Antibody substitutions against a bacterial DUF7689 domain-containing protein

The target is a DUF7689 domain-containing protein with this sequence: MESLVEVFGGLDYEPCGNNGLESGFEKIALYERDGRFEHAALQTSTGRWRSKMGEGPVIEHPSPESLADGMYGNPTILMRRRRG

The starting antibody Fv, numbered sequentially along each chain, is: VH: DVQLQESGPSLVKPSQTLSLTCSVTGDSKNSIFWSWIRKFPGNRLEYMGYVMFNGSAFYNPSLKSRISITRDTSKNQYYLDLNSVTTEDTATYYCANGDLDYWGQGTLVTVSA VL: DIVLTQSPATLSVTPGNSVSLSCRASQSIRDSLHWYQQKSHESPRLLIKYASELESGIPSRFRGRGRGTRFRLSINSVETEDFGMYFCQQSRSRLLTFGGGTKLEIK

This is the structural model for those sequences.
Amino acid sequence: MESLVEVFGGLDYEPCGNNGLESGFEKIALYERDGRFEHAALQTSTGRWRSKMGEGPVIEHPSPESLADGMYGNPTILMRRRRG
Amino acid sequence: DVQLQESGPSLVKPSQTLSLTCSVTGDSKNSIFWSWIRKFPGNRLEYMGYVMFNGSAFYNPSLKSRISITRDTSKNQYYLDLNSVTTEDTATYYCANGDLDYWGQGTLVTVSA
Amino acid sequence: DIVLTQSPATLSVTPGNSVSLSCRASQSIRDSLHWYQQKSHESPRLLIKYASELESGIPSRFRGRGRGTRFRLSINSVETEDFGMYFCQQSRSRLLTFGGGTKLEIK
């Protein structure tokens, strides 16, 4: 997970401490299981989140926590960057 | 809005474990991790680490062998344990949310024989 | 570790005058620099996040600027309630670090 923070840092993401919608920013939540990266959820313009369930459909969910302890493990890192 | 309050002993003897509790009340729906910070005499601030809602934690490497940050989600409480303290651990201890925009009042812990 | 160096250590000012406080990072932290005020016997209070974003409820006389390694906090027309300690803090890495502080005091 630590090296993944550096990778997204190279894409202008910075760690943040809340999952709320912030004007002019886009956010991701990084999921891990057993210390390994499993999934990234994307924040939508309404403040809800989108995840693709493997080969299944894209789902929209209210928070990164709402998919916790599921097939993707747990959301342990939030990051944001400026749009455009 | 979120309110945080630290509690625990104000005096701890050297070599013992310092244990503090952060109690969180109010609306915390956007916060997924909680931090501990301490302020030494002389106004130096040190970030100690955080714990996530799921129990995952990050620790300042300088404290890694001595620190544990845990939580009880049913009580909305977050705990700091610092082992093998010395007088150099004398500080005001704060808990805070993930963005450090909400802080507790702070609690002074003195380590003295 | 990302080291933040604040200067000056102490800044004496007459109310009504303007001041500028400096924070320098040991490596680029982009916009991930935040400013706090701490008065005696109080907890730190967030003033500015991400270099220039004024926190809700903070007077507009506070202004932050900077990017990369050099950051400044300006206070236009200092008021008596502004005296106290000011700290910068970076969030570029998970190991958050703070500057050593600037004491703003009455001249």
């Amino acid at each position: 997970m630590e090296s993944l923070v550096e990778v997204f840092g190279g894409l202008d993401y910075e760690p943040c401490g809340n999952n709320g919608l912030e004007s002019g920013f886009e956010k991701i939540a990084l999921y891990e299981r057993d210390g390994r990266f499993e999934h990234a959820a994307l924040q939508t313009s309404t403040g809800r989140w989108r995840s693709k369930m493997g080969e299944g459909p894209v789902i929209e969910h209210p928070s990164p926590e709402s998919l916790a302890d599921g097939m993707y493990g747990n959301p342990t890192i939030l990051m944001r960057r400026r749009r455009g | 809005d979120v309110q945080l309050q630290e509690s625990g002993p104000s005096l701890v003897k050297p070599s013992q474990t310092l244990s503090l509790t952060c109690s969180v009340t109010g609306d915390s729906k956007n916060s997924i991790f909680w931090s501990w910070i301490r302020k030494f005499p002389g106004n130096r601030l040190e970030y100690m680490g955080y714990v996530m809602f799921n129990g995952s934690a990050f620790y300042n490497p300088s404290l890694k062998s001595r620190i544990s940050i845990t939580r009880d989600t049913s009580k909305n409480q977050y705990y700091l344990d610092l082992n093998s303290v010395t007088t150099e651990d004398t500080a005001t201890y704060y808990c805070a949310n993930g963005d450090l925009d909400y802080w507790g009042q702070g609690t002074l812990v003195t380590v003295s024989a | 570790d990302i080291v933040l160096t604040q200067s000056p250590a102490t800044l004496s000012v007459t109310p009504g005058n303007s001041v500028s406080l400096s924070c320098r990072a040991s490596q680029s932290i982009r916009d991930s620099l935040h400013w706090y005020q701490q008065k005696s016997h109080e907890s730190p209070r967030l003033l500015i996040k991400y270099a220039s974003e004024l926190e809700s409820g903070i007077p507009s006389r506070f202004r932050g600027r900077g990017r990369g390694t050099r950051f400044r906090l300006s206070i236009n027309s200092v008021e008596t309630e502004d005296f106290g300690m000011y700290f910068c803090q970076q969030s570029r890495s998970r190991l958050l670090t703070f500057g050593g502080g600037t004491k703003l005091e009455i001249k």

All structures and outcomes here are computed predictions, and none has been checked by experiment.

Problem: What follows from combining heavy N30G with light S32A?

Solution: The mutant ranks lower and is set aside. Heavy N30 lies against target G20 and shares a backbone hydrogen bond with target N19, while light S32 hydrogen-bonds to target E14. Glycine may loosen the loop and alanine lacks the hydroxyl, but the mutant's pose is too uncertain to check either idea.

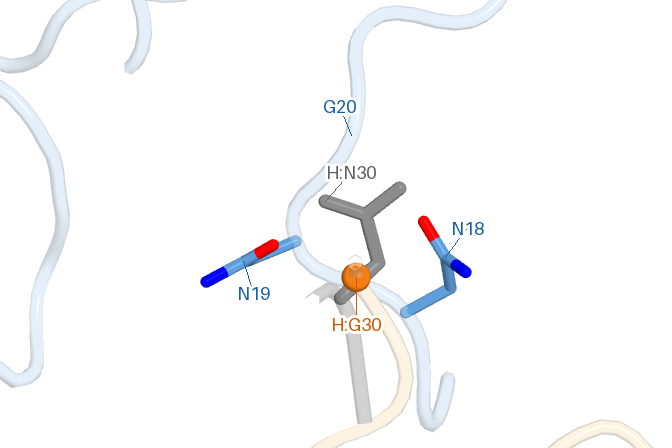
Heavy N30G near target N18, N19 and G20, with the old side chain gray, the new one orange and target residues blue. Throughout, dashed lines are the polar contacts of just the one model drawn; the text counts only contacts that most of the models share.

Problem: How do heavy I32K and light R94K fare together?

Solution: They are predicted to weaken binding greatly and are dropped. Heavy I32 rests on target L78, and light R94 forms a salt bridge with target E2. Lysine keeps the charge at light 94 but may suit the greasy contact at heavy 32 poorly. The model finds no reliable placement to confirm this.

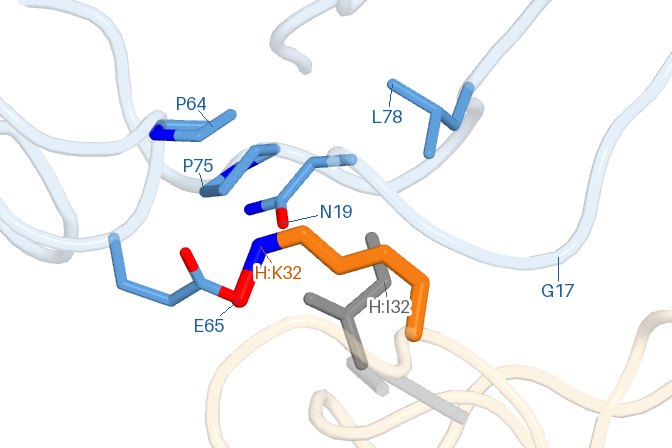
Heavy I32K near target G17, N19 and L78.

Problem: What happens with heavy S31N and heavy N54L?

Solution: Predicted affinity is much higher, and this becomes the working design. Heavy 31 only grazes the target before and after. At heavy 54, asparagine contacts target N74, whereas leucine also reaches target P75. A nonpolar side chain plausibly suits the proline ring, although the two substitutions share the credit.

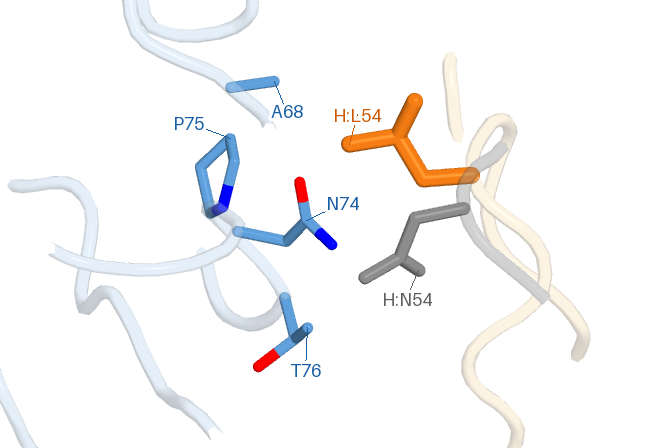
Heavy N54L beside target N74, P75 and T76.

Problem: Now take heavy M52N with light L96Y. Where does this mutant rank?

Solution: It ranks far lower, so the working design stands. Heavy M52 brushes target P75 and T76, and asparagine instead hydrogen-bonds to the T76 backbone. Light 96 goes from no stable contact to a faint one with target P15. These contacts do not explain the drop, and a new hydrogen bond clearly guarantees nothing.

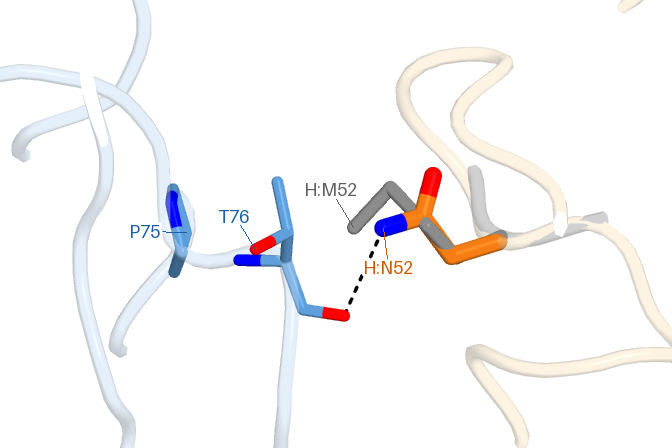
Heavy M52N beside target P75 and T76.

Problem: Suppose two charges go, through heavy D99V and light R30Q. What then?

Solution: By the model, this mutant is far less likely to bind, and it is discarded. In the working design, heavy D99 hydrogen-bonds to the target G17 backbone and pairs with target R80, while light R30 pairs with target D12. Neither replacement can form a salt bridge, a likely cost, though no dependable pose emerges.

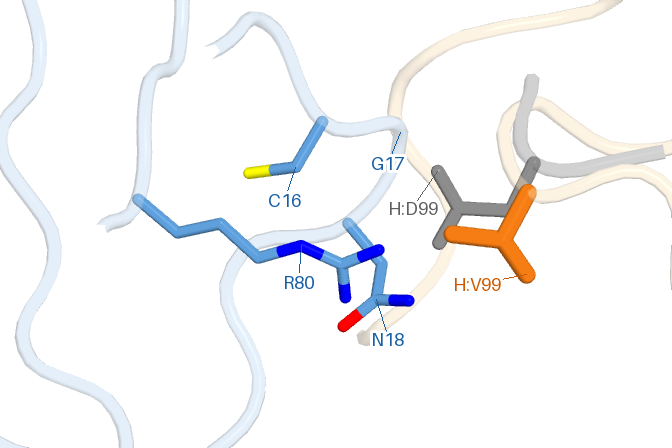
Heavy D99V near target G17, N18 and R80.

Problem: What is the effect of heavy G98N with light E53L?

Solution: The pair is predicted to be tolerated, ranking about level, and is not adopted. Heavy 98 loses a marginal contact with target G17. Light 53 gives up its salt bridge to target R82, which leucine only skims. That bridge may be dispensable, or new hydrogen bonds from heavy N31 and I32 to target N18 and G17 may compensate.

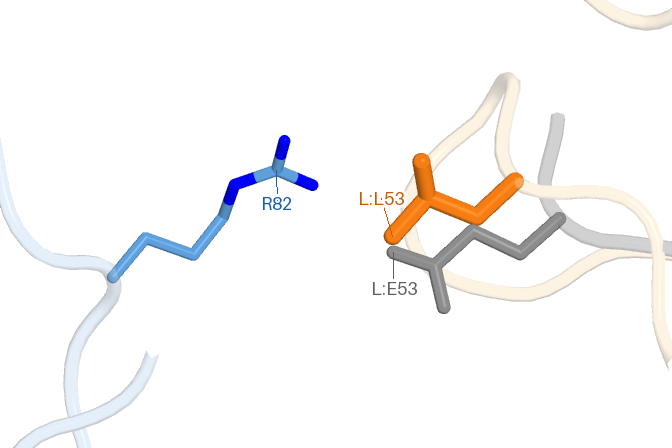
Light E53L beside target R82.

Problem: How does the design respond to light R94L with light L96Y?

Solution: Predicted binding strengthens, and both substitutions enter the working design. Light R94 by now lies against target P15, without its original salt bridge. Leucine keeps that contact, and Y96 adds its ring where L96 had no lasting contact. The two probably give the proline a hydrophobic cover. L96Y also appeared in the low-ranking mutant with heavy M52N, so its partners matter.

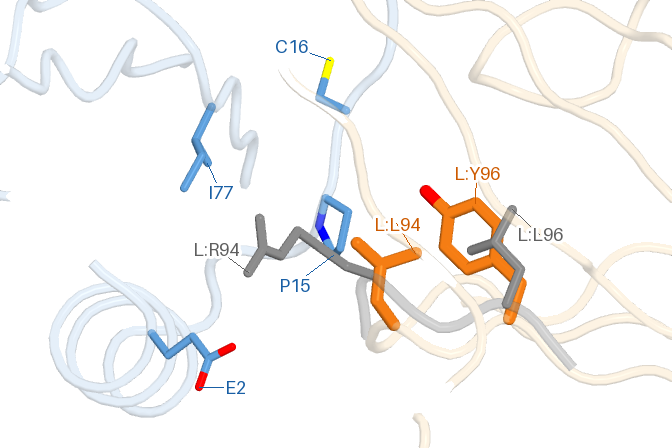
Light R94L and L96Y near target P15 and I77.

Problem: What do heavy F53L, light S91A and light L94V do together?

Solution: Predicted affinity falls sharply, and none is kept. Heavy 53 still meets target E65, and light 91 stays at the fringe of target E14 and P15. Light V94 contacts target V5 as well as P15, but light Y96 loses P15 and heavy L54 loses target N74. This mutant alone cannot show which substitution is responsible.

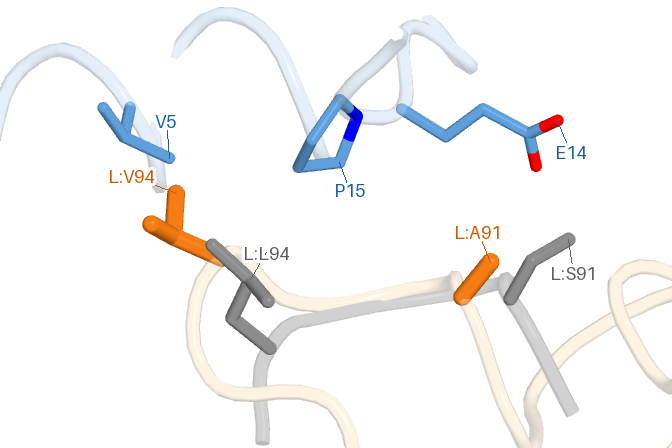
Light L94V and S91A near target V5, E14 and P15.

Problem: And what of light L94V alone?

Solution: It too ranks far lower, so leucine stays. Valine still touches target P15, but light Y96 again loses its contact there. The shorter side chain, branched close to the backbone, seems to disturb the shared fit around the proline. This substitution could by itself account for the previous result.

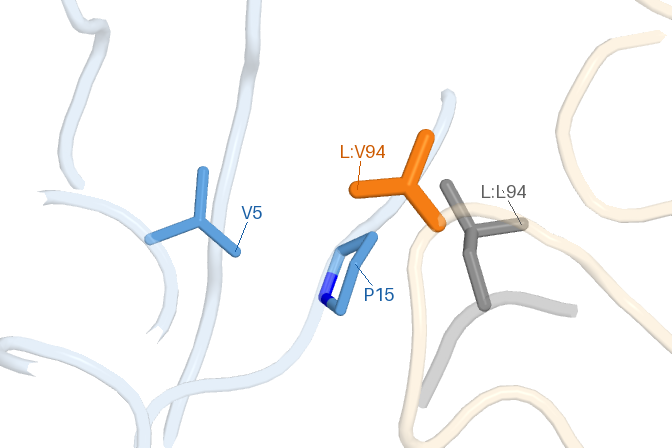
Light L94V near target V5 and P15.

Problem: What comes of heavy I32P, heavy L54N and light Y96L?

Solution: The trio is predicted to be highly damaging and is rejected. Proline has no amide hydrogen, and heavy 32 loses its backbone hydrogen bond to target G17. Heavy 54 trades packing against target N74 and P75 for a hydrogen bond to the P75 backbone. Light 96 lets go of target P15. Any of these could contribute.

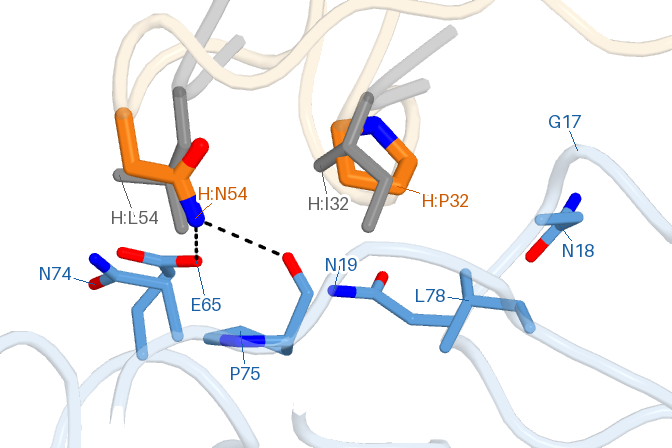
Heavy I32P and L54N near target G17, N19, N74 and P75.

Problem: What does light S32K do on its own?

Solution: It makes binding more likely, by the model, and joins the working design. Serine offers a hydrogen bond to target E14. Lysine lies along target D12 and E14, forms a salt bridge with D12 and hydrogen-bonds to its backbone. Nearby, light R30 gains hydrogen bonds to the backbone of target G9 and G10. A long, positive side chain appears well matched to this acidic loop.

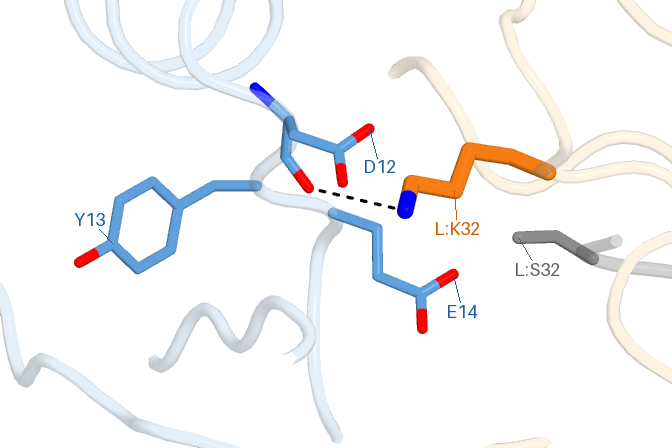
Light S32K beside target D12, Y13 and E14.

Problem: How does a mutant with heavy N30S, heavy F53I and light Y50H compare?

Solution: It ranks higher and becomes the working design. Heavy S30 keeps the backbone bond to target N19 and adds a hydrogen bond to target N18. Heavy I53 contacts target E65, as phenylalanine did. Light H50 retains tyrosine's hydrogen bond to target E14 and its packing on E14 and F25, but loses the bond to target R80. Light D31 also regains a salt bridge to target R82. The gain cannot be assigned to one substitution.

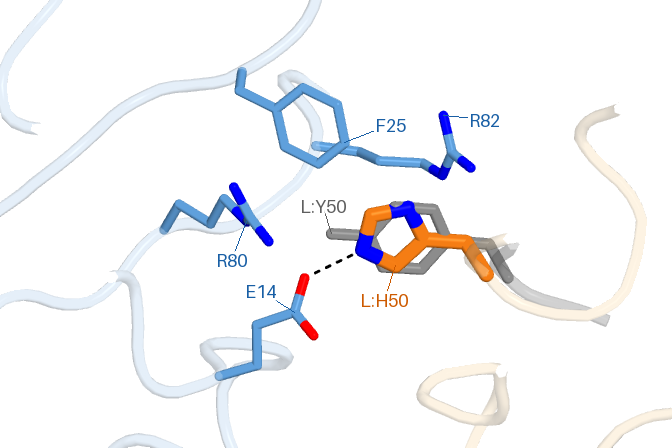
Light Y50H among target E14, F25, R80 and R82.

Problem: What if heavy I32P accompanies the reversions heavy I53F and light H50Y?

Solution: Predicted affinity is lower, and the working design is unchanged. Heavy 32 loses its backbone bond to target G17 and its packing on target N19 and L78. Heavy F53 makes a backbone hydrogen bond with target E65, and light Y50 recovers target R80 but leaves F25. Both mutants containing I32P rank lower, which casts suspicion on proline without isolating it.

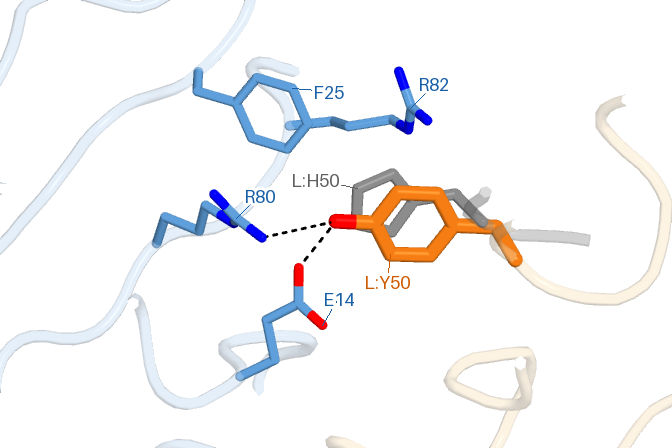
Light H50Y among target E14, F25, R80 and R82.

Problem: What is predicted for heavy F33N, light R30L and light H50D?

Solution: The mutant is far less likely to bind, by the model, and is dropped. Heavy F33 spans target G17, T76, I77 and L78, whereas asparagine keeps only G17. Light L30 still touches target D12 but loses the salt bridge and the bonds to target G9 and G10. Light D50 gains salt bridges to target R80 and R82, yet puts negative charge beside target E14. The losses apparently outweigh the new ion pairs.

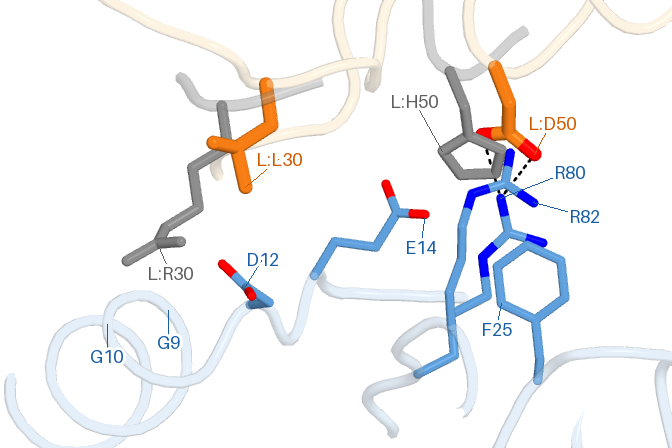
Light H50D and R30L near target G9, G10, D12, E14, R80 and R82.

Problem: How do heavy F33L and light L94Y fare?

Solution: They are predicted to weaken binding and are not kept. Heavy L33, like asparagine before it, holds only target G17, suggesting that hydrophobicity without the ring's breadth is insufficient. Light Y94 keeps leucine's contacts with target P15 and I77 and adds V5. The contacts thus point toward heavy 33, though neither substitution is tested alone.

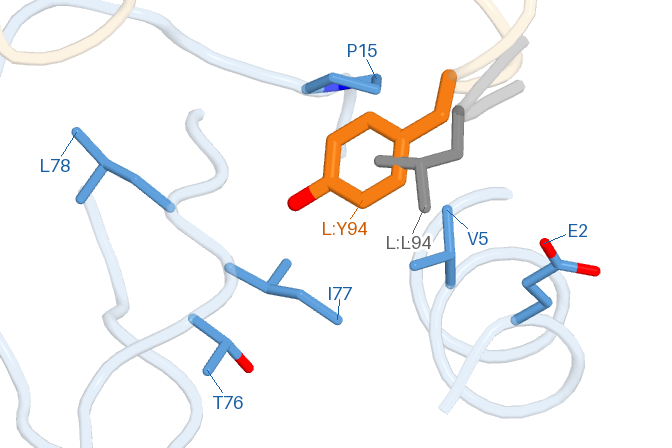
Light L94Y near target V5, P15 and I77.

The best design carries heavy N30S, S31N, F53I and N54L, with light S32K, Y50H, R94L and L96Y. It ranks far above the start and has a confidently predicted interface. Its sequence is: VH: DVQLQESGPSLVKPSQTLSLTCSVTGDSKSNIFWSWIRKFPGNRLEYMGYVMILGSAFYNPSLKSRISITRDTSKNQYYLDLNSVTTEDTATYYCANGDLDYWGQGTLVTVSA VL: DIVLTQSPATLSVTPGNSVSLSCRASQSIRDKLHWYQQKSHESPRLLIKHASELESGIPSRFRGRGRGTRFRLSINSVETEDFGMYFCQQSRSLLYTFGGGTKLEIK

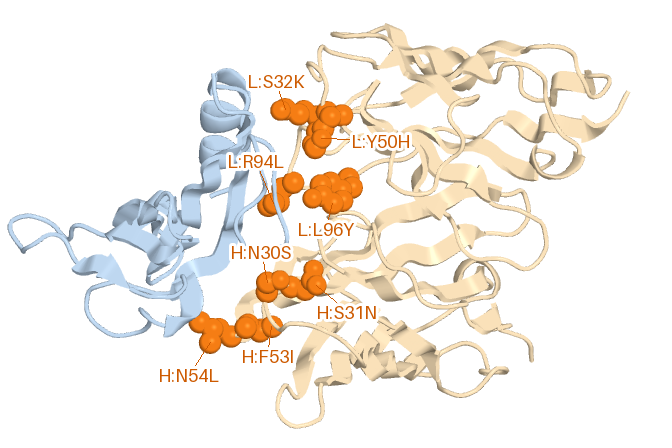
The final complex, with the target pale blue, the binder pale orange and side chains that differ from the start as orange spheres.

What, then, does this target want? The predictions favor positive side chains at light 30 and 32 facing target D12, and a hydrogen-bonding ring at light 50 against target E14 and F25. Around target P15, they favor leucine at light 94 with tyrosine at light 96. On the heavy chain, they favor backbone hydrogen bonds from S30 and I32 to target N19 and G17, an aromatic ring at 33 across target T76 to L78, nonpolar residues at 52 to 54 near target P75 and E65, and aspartate at 99 for target G17 and R80.

Single substitutions give the firmest guidance: prefer lysine at light 32 and avoid valine at light 94. More tentatively, the predictions discourage proline or lysine at heavy 32, smaller residues at heavy 33, aspartate at light 50, and removing the charge at light 30 or heavy 99.